# Designing a minibinder against a Sphingomonas Rha family regulator

The target was a Rha family transcriptional regulator from Sphingomonas. Its site comprised a helix, neighbouring strands and their loops, with charged and aromatic side chains on the surface.

Target sequence: MDMTACIAVDSREIARAFGRRHHNVLAAIDLVLRQCPAAVPHYRFEYHPVTAGLGGTRYVRHALIDREGFMLLAMSFPSTQRDTALTLALTLIGPSSLTAS

Starting binder, 90 residues: MSREERVRERARAELGLSPEGELEEIRRFREPDGAEITVYRVTDPAERSDLPNFLVTIGDSGILIWSYNGRPVSPDELEAEVREWYREDD

Co-folded model of the target and the binder:
Amino acid sequence: MDMTACIAVDSREIARAFGRRHHNVLAAIDLVLRQCPAAVPHYRFEYHPVTAGLGGTRYVRHALIDREGFMLLAMSFPSTQRDTALTLALTLIGPSSLTAS
Amino acid sequence: MSREERVRERARAELGLSPEGELEEIRRFREPDGAEITVYRVTDPAERSDLPNFLVTIGDSGILIWSYNGRPVSPDELEAEVREWYREDD
């Protein structure tokens, strides 16, 4: 079975694709989750360690987003970005057909 | 509930703070693009080893966590570091 059919997209990739700052994408996700708590399973938050100045480590929050999470998030973007949202959604949708064994 | 209360409640949940855990605001500043950034010192009497020293929020979201190894960090130093990160992380 093709594991790519369960593709997750990184919030940083969404930021690049939509020309938005990453923290604004995270804010949009937080709004979705506040308005629709049932959407929580479609977003997995992780922290990416980065060497910080002052001898420290900072952990930058980012999200892994499945297809359903992306569709909900895309509804928060302006309609002028609909083509971009559709293109990315199509990339997230792998082969959908069930394969006979 | 005010915006600040929502942000603090979410931050407490994200960190898993005990009821006695505290987020002490040590800096609040605004970037030229209008973003309001708040830096909290994190403490919890439970003293978990996985708890960061600092938490940073951007507006209603945008949580960033800092941990520092043994060196005291002044509020001015931390603000400068956070501003540098914010201006480079887009």

All structures were computed, and every statement about binding is a prediction drawn from a modelled interface, with nothing measured. Each candidate was built on the best design so far, called the baseline, and compared with it.

## The pairing strand and its flanking helices

Changing binder Ile65 to Gln, in the fourth strand, made the modelled interaction weaker. Isoleucine had rested against target Tyr47 and Tyr59 while its backbone paired with Tyr59. The candidate could not be placed reliably on the target, leaving the cause uncertain, and the starting design remained the baseline.

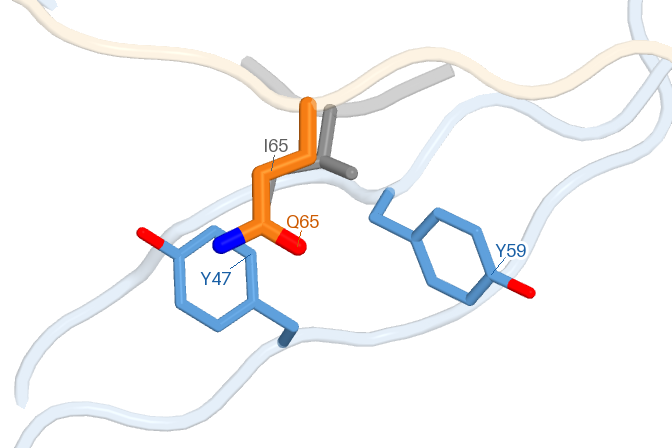
Binder Ile65 to Gln, with the old side chain gray, the new one orange, and target Tyr47 and Tyr59 blue. Only one of the repeated predictions is pictured each time, with dashes for its possible hydrogen bonds; only those that persist from model to model count as bonds in the text.

With Glu14 changed to Ile in the first helix and Tyr68 to Glu in a loop, the candidate was expected to be a much weaker binder. Glu14 had hydrogen-bonded to target Tyr47 and formed a salt bridge with Arg61, while Tyr68 had covered target Leu54 and Gly56. No dependable binding geometry emerged, and losing either the charge pair or the aromatic cover could have been responsible.

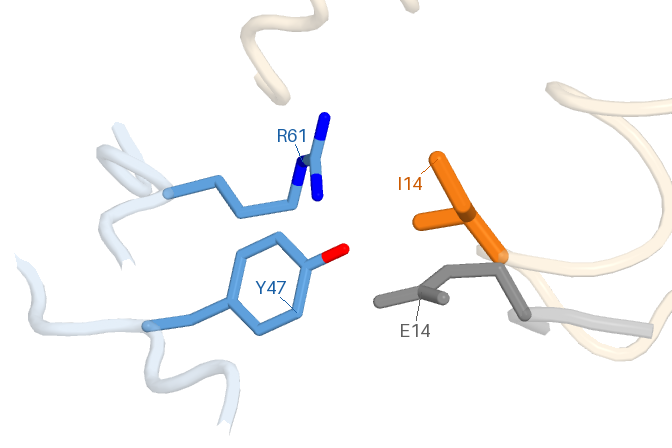
Binder Glu14 to Ile, with target Tyr47 and Arg61.

Ile65 to Met, together with Glu81 to Ser in the second helix, weakened the modelled interaction. Methionine kept the backbone pairing and the contact with target Tyr47 but no longer lay against Tyr59. The short serine lost glutamate's hydrogen bond to the backbone of target Gly53 and only grazed Arg58. Either loss may have mattered.

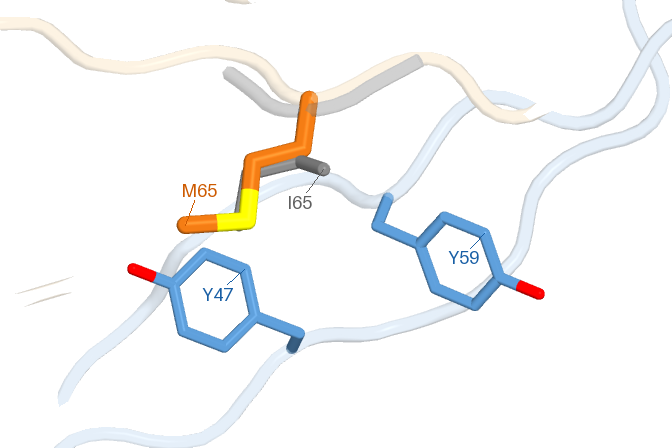
Binder Ile65 to Met, beside target Tyr47 and Tyr59.

Tyr86 to Lys, in the second helix, made the modelled interaction much weaker. Tyrosine had leaned on target Arg21 and His23, hydrogen-bonding to His23 and, through its backbone, to Arg21. The candidate's placement was uncertain, but a flexible cation was plausibly a poor substitute for a ring next to an arginine.

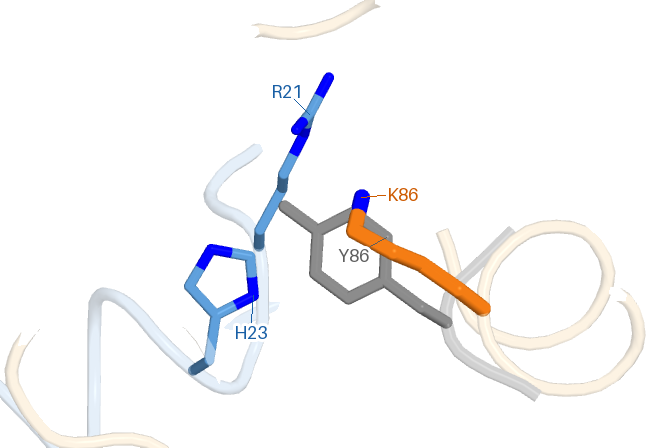
Binder Tyr86 to Lys, with target Arg21 and His23.

A candidate carrying Leu64 to Val in the fourth strand and Glu81 to Pro was expected to bind much more weakly. Leu64 had only skimmed target Tyr59, Val60 and Arg61, whereas Glu81 had bonded to target Gly53. Proline cannot supply that bond and may have distorted the helix, although no reliable complex formed and the two changes were not separated.

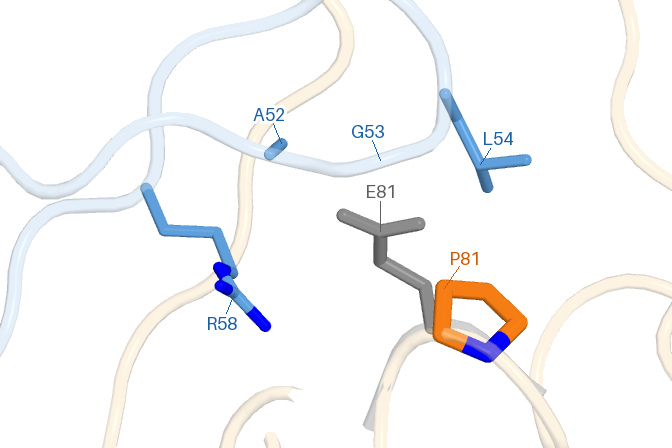
Binder Glu81 to Pro, near target Ala52, Gly53, Leu54 and Arg58.

When Glu14 was changed to Arg, the modelled interaction got weaker. Reversing the charge would replace the salt bridge to target Arg61 with repulsion and could disturb the hydrogen bond to Tyr47. This remained an inference, because the candidate had no well-defined position on the target.

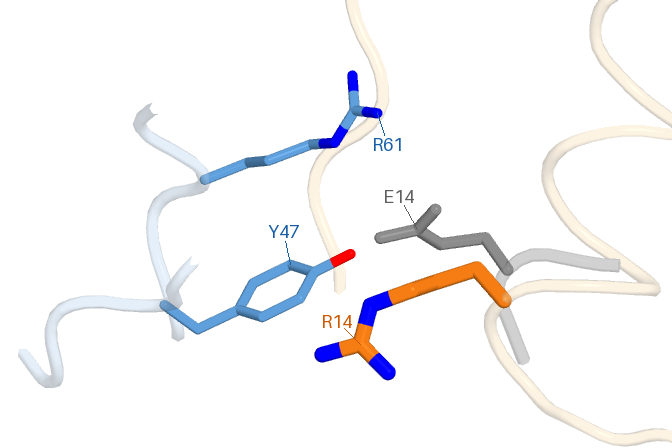
Binder Glu14 to Arg, laid onto the earlier design's pose, with target Tyr47 and Arg61.

Arg6 to Ala in the first helix and Arg71 to Met in a loop gave a weaker predicted binder. Arg6 had sat near the like charge of target Arg34, and Arg71 had just reached target Leu54. Removing a repulsion would ordinarily help, so these contacts did not explain the result, and the new complex was too uncertain to interpret.

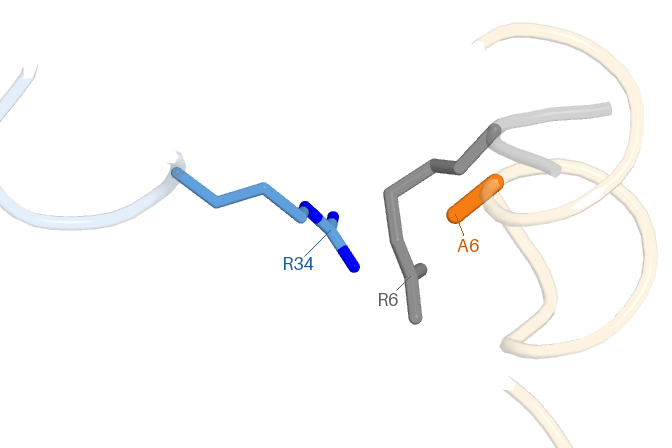
Binder Arg6 to Ala, near target Arg34.

Arg10 to Lys in the first helix, with Glu77 to Tyr in the second, left the modelled interaction about as strong as before. Lysine preserved the salt bridge to target Asp30 and stayed near the like charge of Arg61. Tyrosine settled against target Leu54, whose backbone gained a hydrogen bond from binder Arg71. However, binder Glu81 lost its hold on target Gly53, and binder Asp90 its salt bridge to target Arg21. Gains and losses apparently cancelled, and the starting design stayed the baseline.

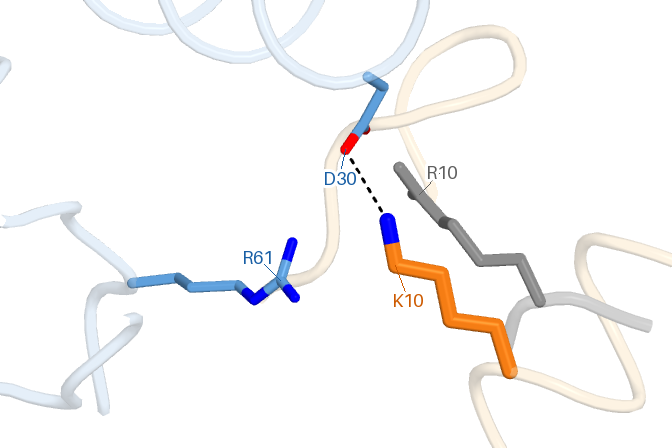
Binder Arg10 to Lys, with target Asp30 and Arg61.

## Where the fourth strand meets the target helix

Gly62 to Ile and Ile65 to Gln, both in the fourth strand, made the modelled interaction much stronger. Glycine had scarcely contacted target Asp30, whereas isoleucine lay against target Arg61. Glutamine kept the backbone pairing and both tyrosine contacts, adding a hydrogen bond to target Tyr47. Binder Ile63 now met target His23 and Leu26 and paired its backbone with Arg61, although binder Ser61 lost its close fit against target Ala27 and Asp30.

Because Gln65 alone had weakened predicted binding, Ile62 made the difference in this pair, though it was never tried alone. Replacing flexible glycine with a strand-favouring residue may have ordered the strand and extended its pairing. Both changes entered the baseline.

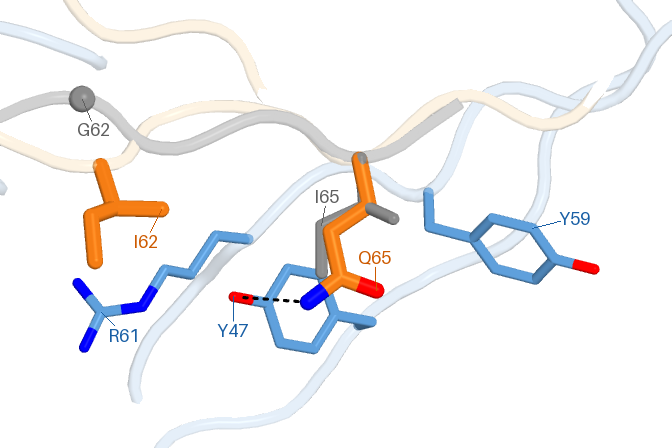
Binder Ile65 to Gln and Gly62 to Ile, with target Tyr47, Tyr59 and Arg61.

On this baseline, Glu14 to Leu with Leu64 to Lys was expected to give a much weaker binder. Glu14 had engaged target Tyr47 and Arg61, and Leu64 had come to rest on target Val60. The candidate found no trustworthy arrangement. Removing the salt bridge or placing a charge beside valine could each have been costly.

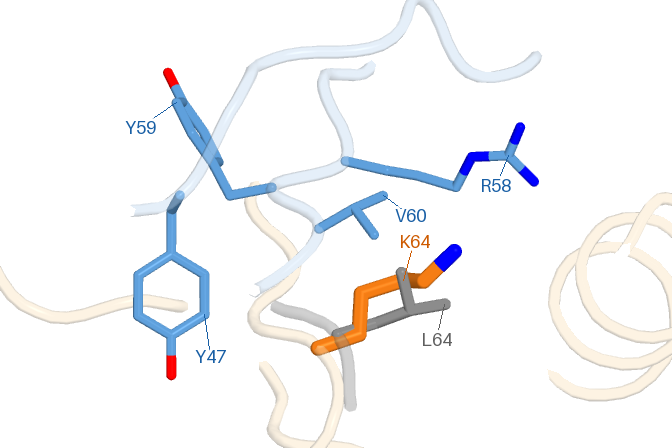
Binder Leu64 to Lys, among target Tyr47, Arg58, Tyr59 and Val60.

Ile63 to Leu, with Asp90 to Glu at the binder's end, left predicted binding essentially unchanged. Leucine retained target His23 and the backbone bond to Arg61 but lost Leu26. Glutamate stayed on target His23 while giving up the Arg21 salt bridge and the His22 backbone bond. New contacts from the first helix, including binder Leu15 against target Tyr47, may have compensated. Neither change was kept.

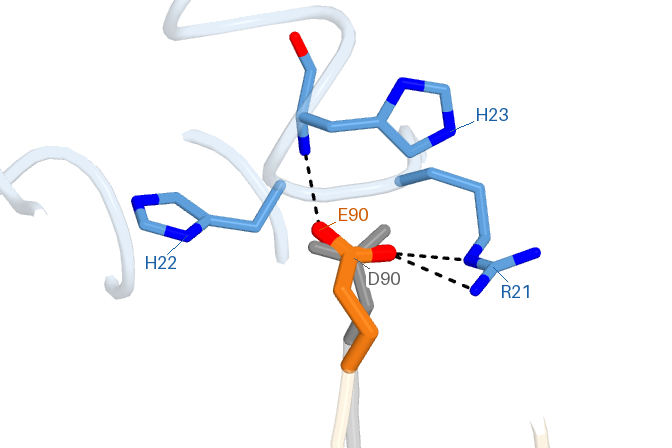
Binder Asp90 to Glu, beside target Arg21, His22 and His23.

Ser61 to Thr, in the fourth strand, strengthened the modelled interaction. Threonine kept serine's hydrogen bond to target Asp30 and also nestled against Leu26 and Ala27, while binder Ile63 lost contact with Leu26. The extra methyl group probably filled space along the target helix without sacrificing the hydroxyl. This candidate became the baseline.

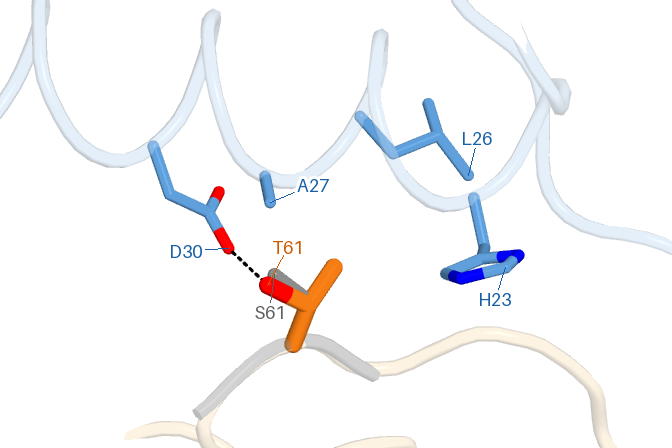
Binder Ser61 to Thr, with target His23, Leu26, Ala27 and Asp30.

## Along the target strand around Arg58

With Ile63 changed to Val and Trp66 to Glu, both in the fourth strand, the candidate was expected to be a stronger binder. Valine lost the contact with target His23 but preserved the backbone bond to Arg61. Glutamate lay along target Arg58, as tryptophan had, and added a salt bridge. Binder Tyr68 took over tryptophan's contact with target Ala52, while binder Leu64 reached target Arg58 and binder Glu77 met target Leu54. Charge pairing and valine's preference for strands were both plausible contributors, and the two changes were carried forward.

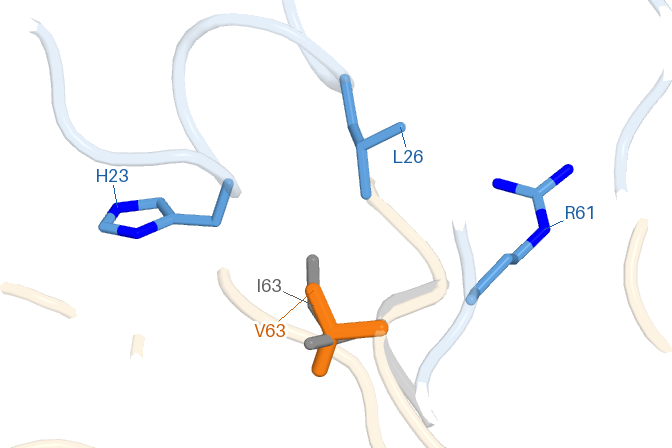
Binder Ile63 to Val, near target His23, Leu26 and Arg61.

Ser67 to Leu in the fourth strand and Asp89 to His in the second helix made little difference to the modelled interaction. Position 67 paired with target Thr57 through its backbone, which leucine also did. Asp89 had only brushed target Arg58, and histidine found no lasting partner. The baseline was retained.

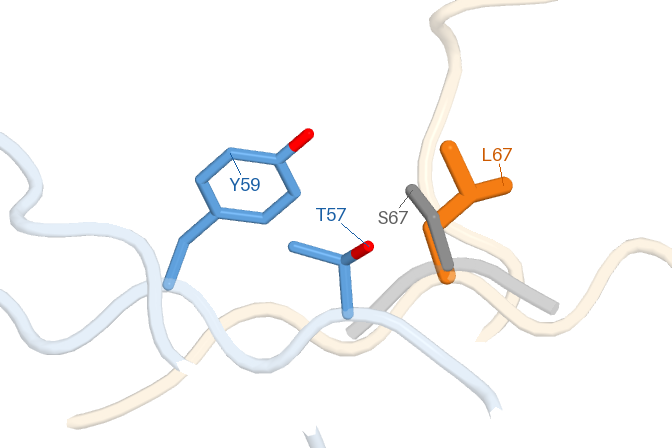
Binder Ser67 to Leu, with target Thr57 and Tyr59.

After the changes Thr61 to Asp and Gln65 to Leu, the modelled interaction got much weaker. Aspartate lost target Leu26 and put a negative charge beside Asp30, where threonine had made a hydrogen bond. Leucine kept the backbone pairing and both tyrosine contacts but could not hydrogen-bond to target Tyr47. Repulsion was a likely cost, although its share could not be isolated.

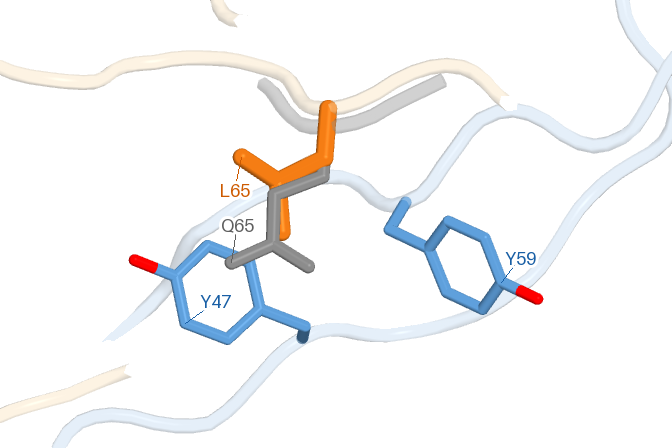
Binder Gln65 to Leu, beside target Tyr47 and Tyr59.

Combining Leu64 to Lys with Trp85 to Leu, in the second helix, produced a much weaker predicted binder. Both new side chains still touched target Arg58, but position 64 lost target Val60, and binder Gln65 lost its hydrogen bond to target Tyr47. Both candidates containing Lys64 thus fared badly, suggesting a need for a nonpolar residue there, though each carried another change.

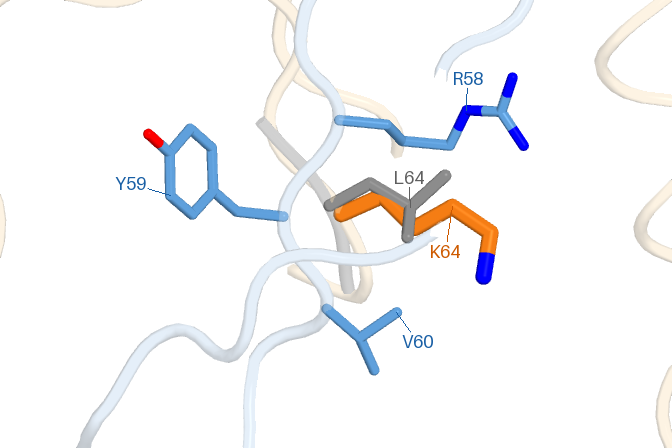
Binder Leu64 to Lys, with target Arg58, Tyr59 and Val60.

Ser67 to Thr with Asp89 to Trp was expected to bind about as well as the baseline. Threonine maintained the backbone bond to target Thr57, and tryptophan made no persistent contact, suggesting that neither side chain mattered much. The losses of binder Tyr68's contact with target Ala52 and binder Glu81's salt bridge to target Arg58 had little apparent effect. These changes were not adopted.

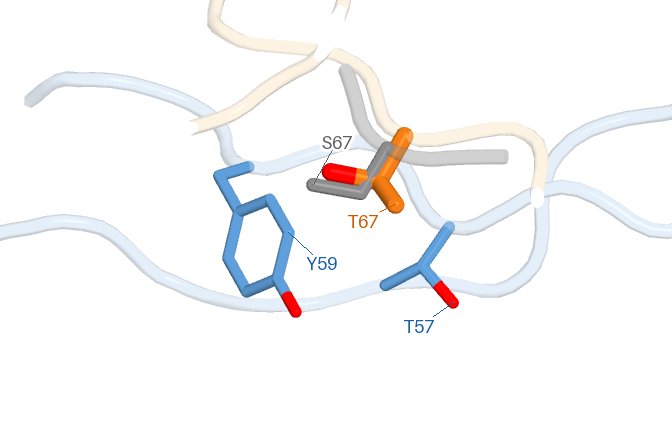
Binder Ser67 to Thr, near target Thr57 and Tyr59.

## The whole interface

The best design carried Ser61 to Thr, Gly62 to Ile, Ile63 to Val, Ile65 to Gln and Trp66 to Glu. Its interface was modelled with confidence, and it was expected to be a much stronger binder than the starting design.

Final binder sequence: MSREERVRERARAELGLSPEGELEEIRRFREPDGAEITVYRVTDPAERSDLPNFLVTIGDTIVLQESYNGRPVSPDELEAEVREWYREDD

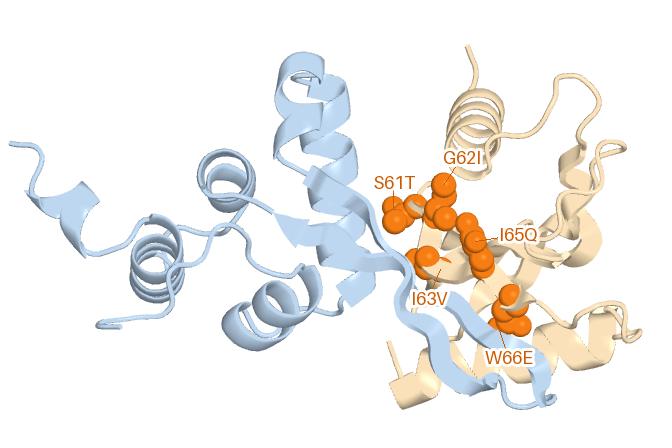
The final complex, with the target pale blue, the binder pale orange, and side chains that differ from the start as orange spheres.

The predictions favoured a binder strand whose backbone at positions 63, 65 and 67 paired with target Arg61, Tyr59 and Thr57. Along it, they preferred threonine at 61 against the target helix, a branched nonpolar residue at 62, and leucine at 64 against target Val60. Glutamine at 65 suited target Tyr47 when accompanied by Ile62, and an acid at 66, facing target Arg58, was favoured together with Val63.

Around that strand, the preferred design kept an acid at 14 for target Arg61, a positive charge at 10 for target Asp30, and tyrosine at 86 for target Arg21 and His23. Binder Tyr68 and Glu81 held the target loop around Gly53 and Leu54, while binder positions 67 and 89 tolerated varied side chains. The predictions argued against arginine at 14 and lysine at 86 and, less certainly because the changes came in pairs, against a nonpolar residue at 14, an acid at 61, lysine at 64 and proline at 81.